# Reshaping a nanobody against a bacterial glycosyl transferase

The target is a bacterial glycosyl transferase: MAFVEAQAQQRYRPRPPVPEPARPRLSIVIPTWNGGHKLSATLTHLRDFRARLDFSSEIVVVDDCSERSTQRIAIAFAENNDSTVVLRNETNRGKGHAVARGMLHASGDYRIFVDSDLAYPSCQINKLLLALEAGSDLAIACRVLPESRYVMSPTFFHYLYTRHLMSRLFNLLSQQILLPGILDTQAGLKGFTARAAEIVFSRQTLCGFGFDLECLFIARLHGLKIEQVPVDFYYSDEPSTISFARHGAGMLMDLLRVRLNGARGIYA

The starting nanobody, numbered sequentially rather than by an antibody scheme: QVQLQESGGGLVQAGGSLRLSCAASGSISGNNSMTWYRQAPGKQREWVATMNRNGVEFYASSVEGRFTLSRDNAKNTVYLQMNSLKPEDTAVYYCNLVYRGREYWGQGTQVTVSS

Predicted complex (target, then binder):
Amino acid sequence: MAFVEAQAQQRYRPRPPVPEPARPRLSIVIPTWNGGHKLSATLTHLRDFRARLDFSSEIVVVDDCSERSTQRIAIAFAENNDSTVVLRNETNRGKGHAVARGMLHASGDYRIFVDSDLAYPSCQINKLLLALEAGSDLAIACRVLPESRYVMSPTFFHYLYTRHLMSRLFNLLSQQILLPGILDTQAGLKGFTARAAEIVFSRQTLCGFGFDLECLFIARLHGLKIEQVPVDFYYSDEPSTISFARHGAGMLMDLLRVRLNGARGIYA
Amino acid sequence: QVQLQESGGGLVQAGGSLRLSCAASGSISGNNSMTWYRQAPGKQREWVATMNRNGVEFYASSVEGRFTLSRDNAKNTVYLQMNSLKPEDTAVYYCNLVYRGREYWGQGTQVTVSS
């Protein structure tokens, strides 16, 4: 733990402006839809994070047909920052589609997608990168490991406890039906080697939030090594009970759809 | 300023072959990413195949084994060889280039596969 954090700090250093590199070491993929100021803050943090790296990197923002203010934020950032591209969908296609598009366009040796919701401090990216460099094909944030830390206390503990319990029940079902041993399928911080990203995202069929389950299942079917990495994270939003129940029902349907697709050989 | 021109589309019988070309005009040094998309009538535009900046090729599962990318750097052109065509491949095919942080699209070329 301390060695990893010290190693991340020692890799920091300001970089001079350079021409676009032929092959970055790290690609950071950011799906966004109507992110507004959260996108702006995320991009600023990632710019500062990249400036501290001692290796090449790129940012791929995938704008899933956002309103104009979010679109302008993304475009302005790419115009003012080297090794940054914005891909824009003509219609809203969903987070899964946006992630896949960004991952397939990325050219880095290692590719990490991160939500534009400020849930993870940028230094958590280094934890995933170290796991990939050590030989894992995937490195996924796992919020429920004993070493993982919730950085900000919730304002309503009973509501968060209920949501935590329901999330753990969903995960138990996921482990029984689809992904034995995967303790957190839904974290918005996941890393892939270039080969793993190409295998997974060329086979992805789900466009919405269920894509996380699908990607991990495809990885499992192809024998890819998935490492679950403890992370520090913030609790960002408290959705309504109705919104939470509707999201959960959709996730259950996606879990069954992925299992059926696997049985039909769609991911081979 | 970069402009893309697709060519090579047309009508072909099932089982036949076509070769699409995407030529980029303007001053382009290497290190670009070229992608083919297609849009069938009434459907959303879908990804077909990508040749990334490193020259690595990858394909949608629906076309893997039948479609092949190649590149002629001297002509700034990427080719999509489409073999064993099926009626389901009928679509307008679009070329997409990502270069120096910008995304460029061609106007598209129609491919029609008759049964």
């Amino acid at each position: 733990m301390a060695f990893v954090e010290a190693q991340a700090q020692q890799r920091y250093r300001p970089r001079p402006p350079v021409p676009e590199p032929a092959r970055p070491r790290l690609s950071i993929v950011i799906p966004t839809w109507n992110g507004g100021h959260k996108l702006s803050a995320t991009l600023t943090h990632l710019r500062d994070f990249r400036a501290r790296l001692d290796f090449s990197s790129e940012i791929v923002v995938v704008d899933d047909c956002s309103e104009r203010s979010t679109q302008r934020i993304a475009i302005a950032f790419a115009e003012n920052n080297d090794s940054t591209v914005v891909l824009r969908n003509e219609t809203n296609r969903g987070k899964g589609h946006a992630v896949a598009r960004g991952m397939l366009h990325a050219s880095g040796d290692y590719r990490i997608f991160v939500d534009s919701d400020l849930a993870y401090p940028s230094c958590q990216i280094n934890k995933l990168l170290l796991a990939l460099e050590a030989g894992s094909d995937l490195a996924i944030a796992c919020r429920v490991l004993p070493e993982s830390r919730y950085v900000m206390s919730p304002t309503f503990f009973h509501y968060l406890y209920t949501r935590h319990l329901m999330s753990r029940l969903f995960n138990l079902l996921s482990q029984q039906i689809l992904l034995p041993g995967i303790l957190d399928t839904q974290a918005g911080l996941k890393g892939f080697t270039a080969r793993a990203a190409e295998i997974v995202f060329s086979r992805q069929t789900l466009c919405g939030f269920g894509f996380d389950l699908e990607c991990l299942f495809i990885a499992r079917l192809h024998g890819l090594k998935i490492e679950q990495v403890p992370v520090d994270f913030y609790y960002s939003d408290e959705p309504s009970t109705i919104s939470f129940a509707r999201h959960g029902a959709g996730m259950l349907m996606d879990l069954l759809r992925v299992r059926l697709n696997g049985a039909r050989g769609i991911y081979a | 300023q970069v402009q893309l021109q697709e060519s090579g589309g047309g009508l072909v019988q099932a089982g036949g072959s076509l070769r699409l070309s995407c030529a980029a005009s303007g001053s382009i040094s290497g290190n670009n990413s070229m992608t083919w998309y297609r849009q069938a009538p009434g459907k959303q535009r879908e990804w077909v195949a990508t040749m990334n900046r490193n020259g690595v090729e990858f394909y949608a599962s629906s076309v893997e084994g039948r479609f092949t990318l190649s590149r002629d750097n001297a002509k700034n052109t990427v080719y999509l060889q489409m073999n064993s065509l099926k009626p389901e491949d009928t679509a307008v095919y679009y070329c997409n280039l990502v270069y120096r942080g910008r995304e460029y699209w061609g106007q598209g070329t129609q491919v029609t596969v008759s049964s």

All structures and outcomes here are computed predictions, and real binding may differ.

## The CDR loops

Problem: What happens when the nanobody takes N54S in CDR2 together with G101I in CDR3?

Solution: Predicted binding is about unchanged, so the starting nanobody remains the working design. N54 rests against target R23 and hydrogen-bonds to the backbone of target S107, whereas serine bonds to the backbone of target A22. G101 only grazes the target, while isoleucine reaches its A78 and E79. Elsewhere, binder V98 gains contact with target L87, and binder Q44 loses a hydrogen bond to target T91. These gains and losses may cancel.

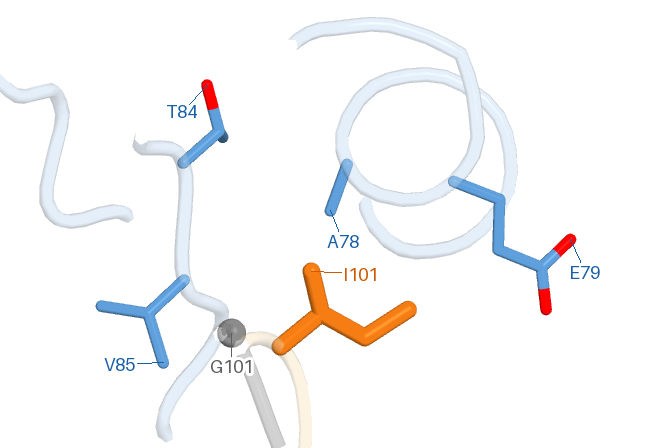
G101I near target A78, E79, T84 and V85, with the old side chain in gray, the new one in orange and target residues in blue. These views use one predicted model apiece and draw its polar contacts as dashes; the text counts only contacts that most of the models share.

Problem: How does S33T, in CDR1, fare?

Solution: The mutant is a better predicted binder and becomes the working design. Serine hardly reaches H105, on a target helix, but threonine packs against it. The extra methyl group probably fills a small gap while the hydroxyl is retained.

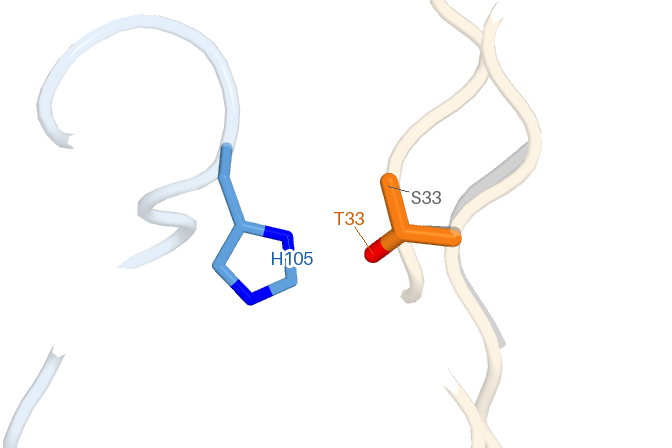
S33T beside target H105.

## CDR2 and the target's acidic patch

Problem: What does R53K do in CDR2?

Solution: Computed binding drops sharply, and the mutation is set aside. R53 forms a salt bridge with E58, on a target strand. Lysine keeps the positive charge, yet the mutant has no reliable placement on the target, so there are no new contacts to explain the loss.

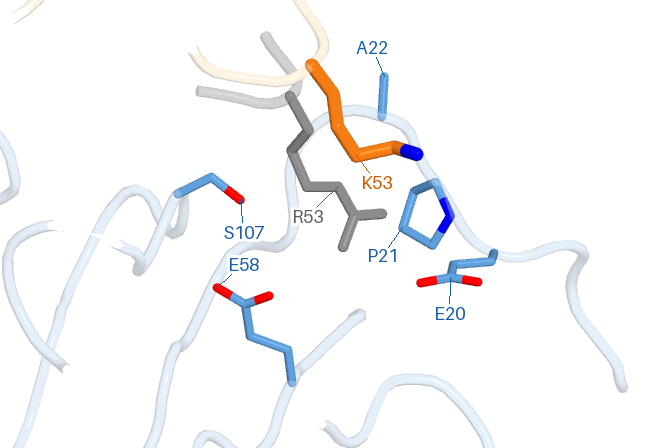
R53K laid onto the working design's pose, near target E20, P21, A22, E58 and S107.

Problem: Next door, what is the effect of N54D?

Solution: It is predicted to impair binding, so N54 stays. Aspartate still lies against target R23 but loses the hydrogen bond to the target's S107 backbone. Unlike asparagine, it has no side-chain hydrogen to donate. The serine mutant also gave up that bond, however, so the added negative charge may matter more, with target E20 and E58 nearby.

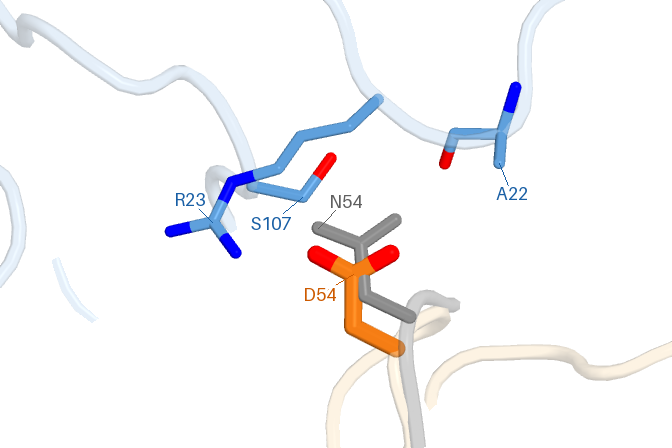
N54D with target A22, R23 and S107.

Problem: How does the nanobody respond to R53L?

Solution: This mutant scores far below the working design and is dropped. Leucine cannot form arginine's salt bridge with target E58, and no convincing bound arrangement emerges. A hydrophobic group probably suits this charged site poorly, though lost charge cannot be the whole story, since lysine also struggled.

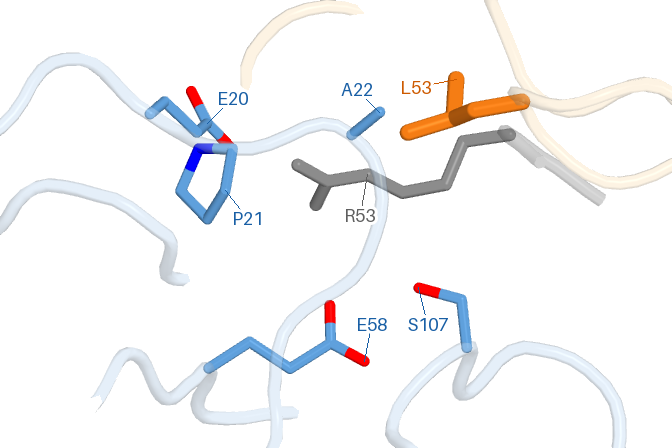
R53L laid onto the working design's pose, near target E20, P21, A22, E58 and S107.

## The helical face and the interface rim

Problem: What follows from F58T, at the end of CDR2?

Solution: Computed binding goes up greatly, and F58T joins S33T in the working design. Phenylalanine presses against L104 and E198 on the target's helices, while threonine only brushes these and S202. The contacts alone do not explain the gain. Perhaps the bulky ring crowds this surface, and a small polar side chain sits more comfortably beside the glutamate.

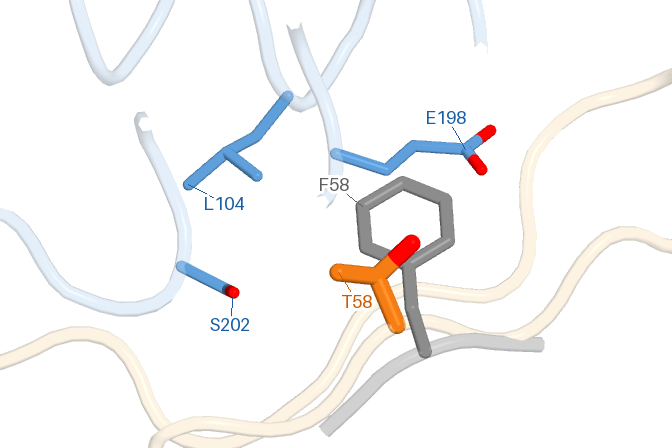
F58T facing target L104, E198 and S202.

Problem: What do N54A in CDR2 and G101Q in CDR3 do together?

Solution: The pair is predicted to improve binding, and both are carried forward. Alanine keeps the contact with target R23 but gives up the bond to target S107. Binder G101 had a backbone hydrogen bond to target E20. Glutamine instead bonds to the backbone of target A78, N81 and T84 and lies against D82 and T84, a natural fit for an amide that both donates and accepts hydrogen bonds.

Binder N31 also gains contact with target A22, and binder N52 bonds to the backbone of target A106. Neither mutation is tested alone, so the credit cannot be divided.

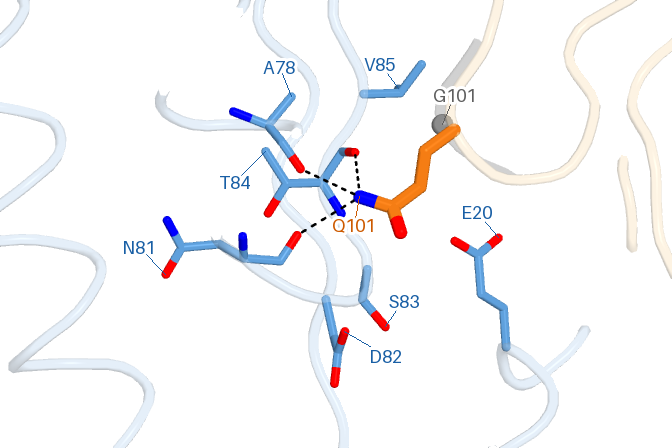
G101Q among target E20, A78, N81, D82, S83, T84 and V85.

Problem: What about two lysines, T50K in CDR2 and V98K in CDR3?

Solution: The result is a much poorer predicted binder, and neither is kept. T50 only skims target L104, while K50 forms a salt bridge with target E198, but with the nanobody docked differently. V98 sits against target V85 and H105, whereas K98 finds no lasting partner. Either long, charged side chain could be disrupting a site that a compact one fits.

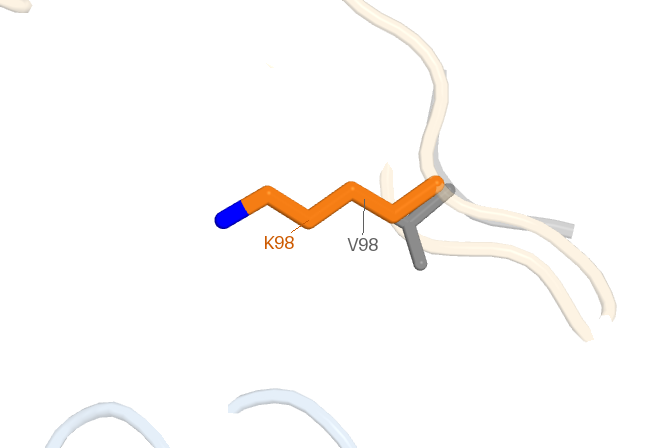
V98K, with the earlier binder laid onto the mutant's pose and no target residue near enough to draw.

## CDR2 and CDR3 along the target's loops and strands

Problem: How does N52T, in CDR2, compare?

Solution: Predicted binding falls steeply, so N52 remains. Asparagine hydrogen-bonds to the backbone of target A106 and nestles against S107. With threonine, the complex cannot be placed with confidence. Its shorter, branched side chain may be unable to reach the same backbone atom.

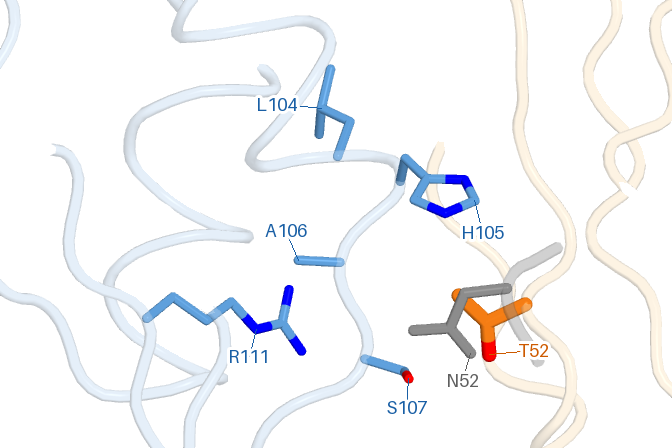
N52T laid onto the working design's pose, near target L104, H105, A106, S107 and R111.

Problem: What does R53I do in the current working design?

Solution: It is predicted to impair binding severely and is discarded. Here R53 forms salt bridges with target E20 and E58, and hydrogen-bonds to target S107 and the P21 backbone. Isoleucine's side chain can do none of this. The nanobody docks differently, with I53 against target H97, T205 and C207, which suggests that the polar network helps hold the original orientation.

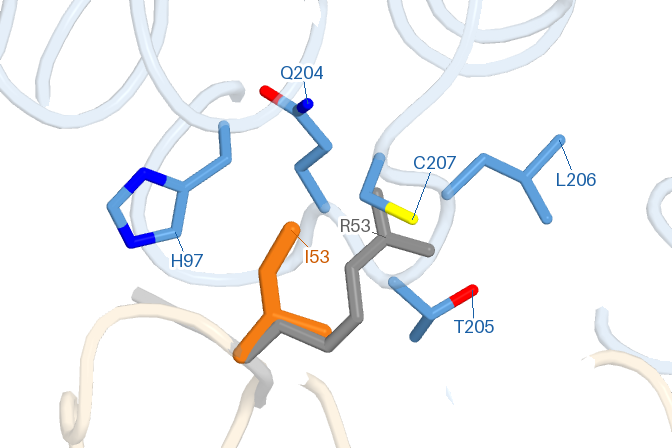
R53I near target H97, T205 and C207, with the earlier binder laid onto the mutant's pose.

Problem: What happens when T50K in CDR2 is paired with Q101D in CDR3?

Solution: The mutant scores far below the working design, which stays as it is. K50 again trades a glancing contact with target L104 for a salt bridge with target E198, in an altered pose. Binder 101 leaves the backbone of target A78, N81 and T84, and as aspartate it pairs with target R203 and touches A268. New salt bridges evidently do not guarantee a better prediction. T50K is a suspect because both shifted double mutants contain it, but it is never tested alone.

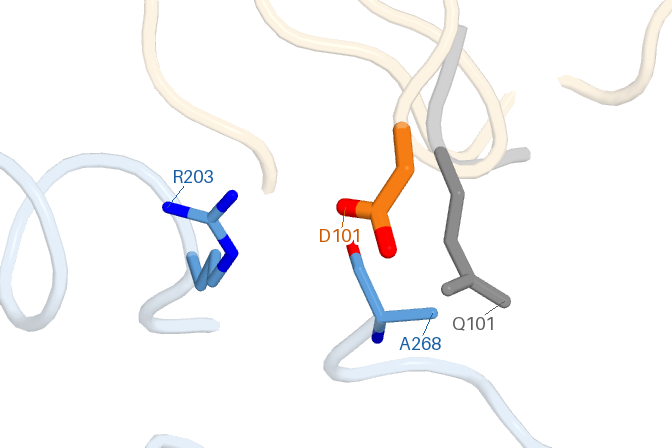
Q101D near target R203 and A268, with the earlier binder laid onto the mutant's pose.

Problem: How do V56Q in CDR2 and E103Y in CDR3 fare together?

Solution: Computed binding goes down heavily, and both are left behind. V56 makes only faint contact with target R23 and E198. E103 lies against target L87, bonds to the R88 backbone and forms a salt bridge with target R101. The mutant yields no trustworthy pose. Replacing that carboxylate with a bulky neutral ring is a plausible cause, though V56Q may contribute.

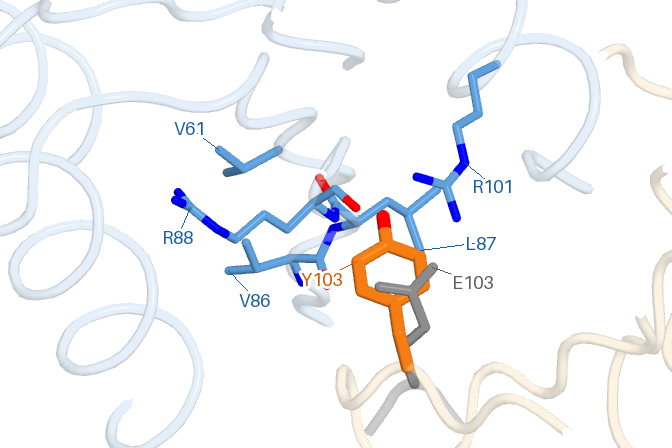
E103Y laid onto the working design's pose, near target V61, V86, L87, R88 and R101.

Problem: What does R53K do now that F58T, N54A and G101Q are present?

Solution: Predicted binding holds roughly level, and arginine stays. Lysine keeps the salt bridges with target E20 and E58, and it lies against A22 and S107 in place of arginine's hydrogen bonds to P21 and S107. The same mutation was very costly earlier, so its effect seems to depend on context. The intervening changes may steady the interface enough for either positive side chain to serve.

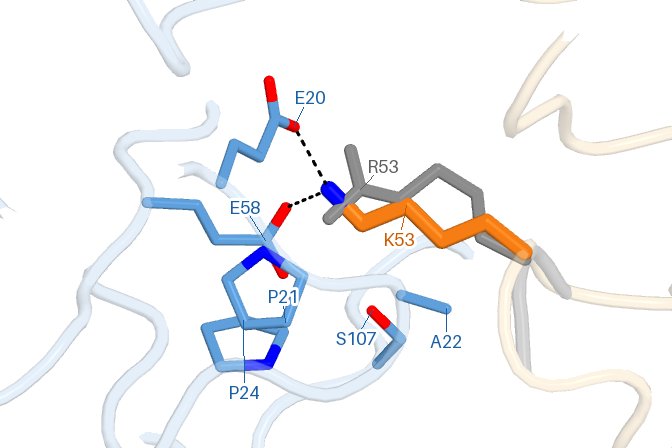
R53K with target E20, P21, A22, P24, E58 and S107.

Problem: What is the effect of Q101H in CDR3?

Solution: The mutant scores about the same as the working design, so glutamine is retained. Histidine preserves the backbone hydrogen bonds to target A78 and T84 but not N81, and its packing shifts from D82 and T84 to A78 and E79. Elsewhere, binder T33 gains a hydrogen bond to target H105 and binder V98 meets L87, while binder R53 loses its links to E20 and S107. Histidine's ability to donate hydrogen bonds may let it stand in for glutamine.

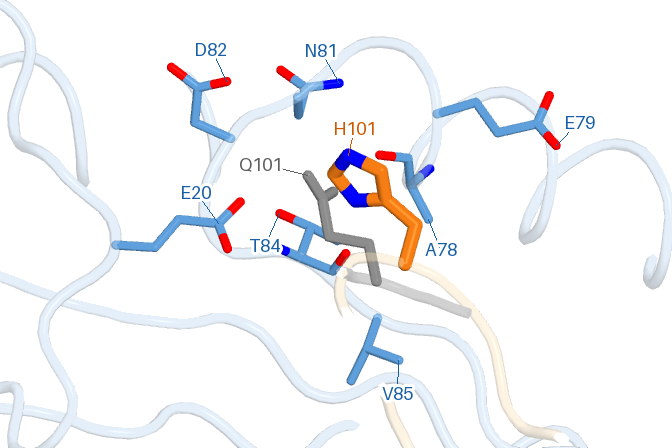
Q101H among target E20, A78, E79, N81, D82, T84 and V85.

## What the target wants from a binder

The best design carries S33T, N54A, F58T and G101Q. It is a far better predicted binder than the start, with a confidently modelled interface.

Its sequence: QVQLQESGGGLVQAGGSLRLSCAASGSISGNNTMTWYRQAPGKQREWVATMNRAGVETYASSVEGRFTLSRDNAKNTVYLQMNSLKPEDTAVYYCNLVYRQREYWGQGTQVTVSS

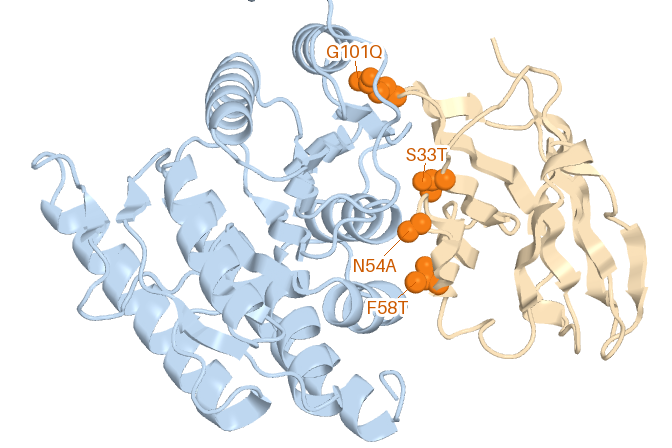
The final complex, with the target in pale blue, the binder in pale orange and the side chains that differ from the start as orange spheres.

In CDR2, the predictions favor a positive side chain at binder 53 facing target E20 and E58, with arginine more dependable than lysine. They also favor asparagine at 52 for the target's A106 backbone, while alanine suffices at 54. Against the target's helices, they prefer threonine at binder 33 beside H105 and at binder 58 beside E198, where the largest gain comes from a smaller side chain.

In CDR3, glutamine or histidine at 101 suits the target's backbone around A78 and T84. The best design also keeps compact V98 against target V85 and H105, and acidic E103 against target R101. Its framework residues, never mutated here, complete the interface: Y37 bonds to target R101, Q44 and R45 to R93, and W47 rests on L104 and S202.

The predictions argue against leucine or isoleucine at binder 53, threonine at 52, aspartate at 54 and phenylalanine at 58. They also disfavor T50K with either V98K or Q101D, and V56Q with E103Y, although those mutations are judged only in pairs.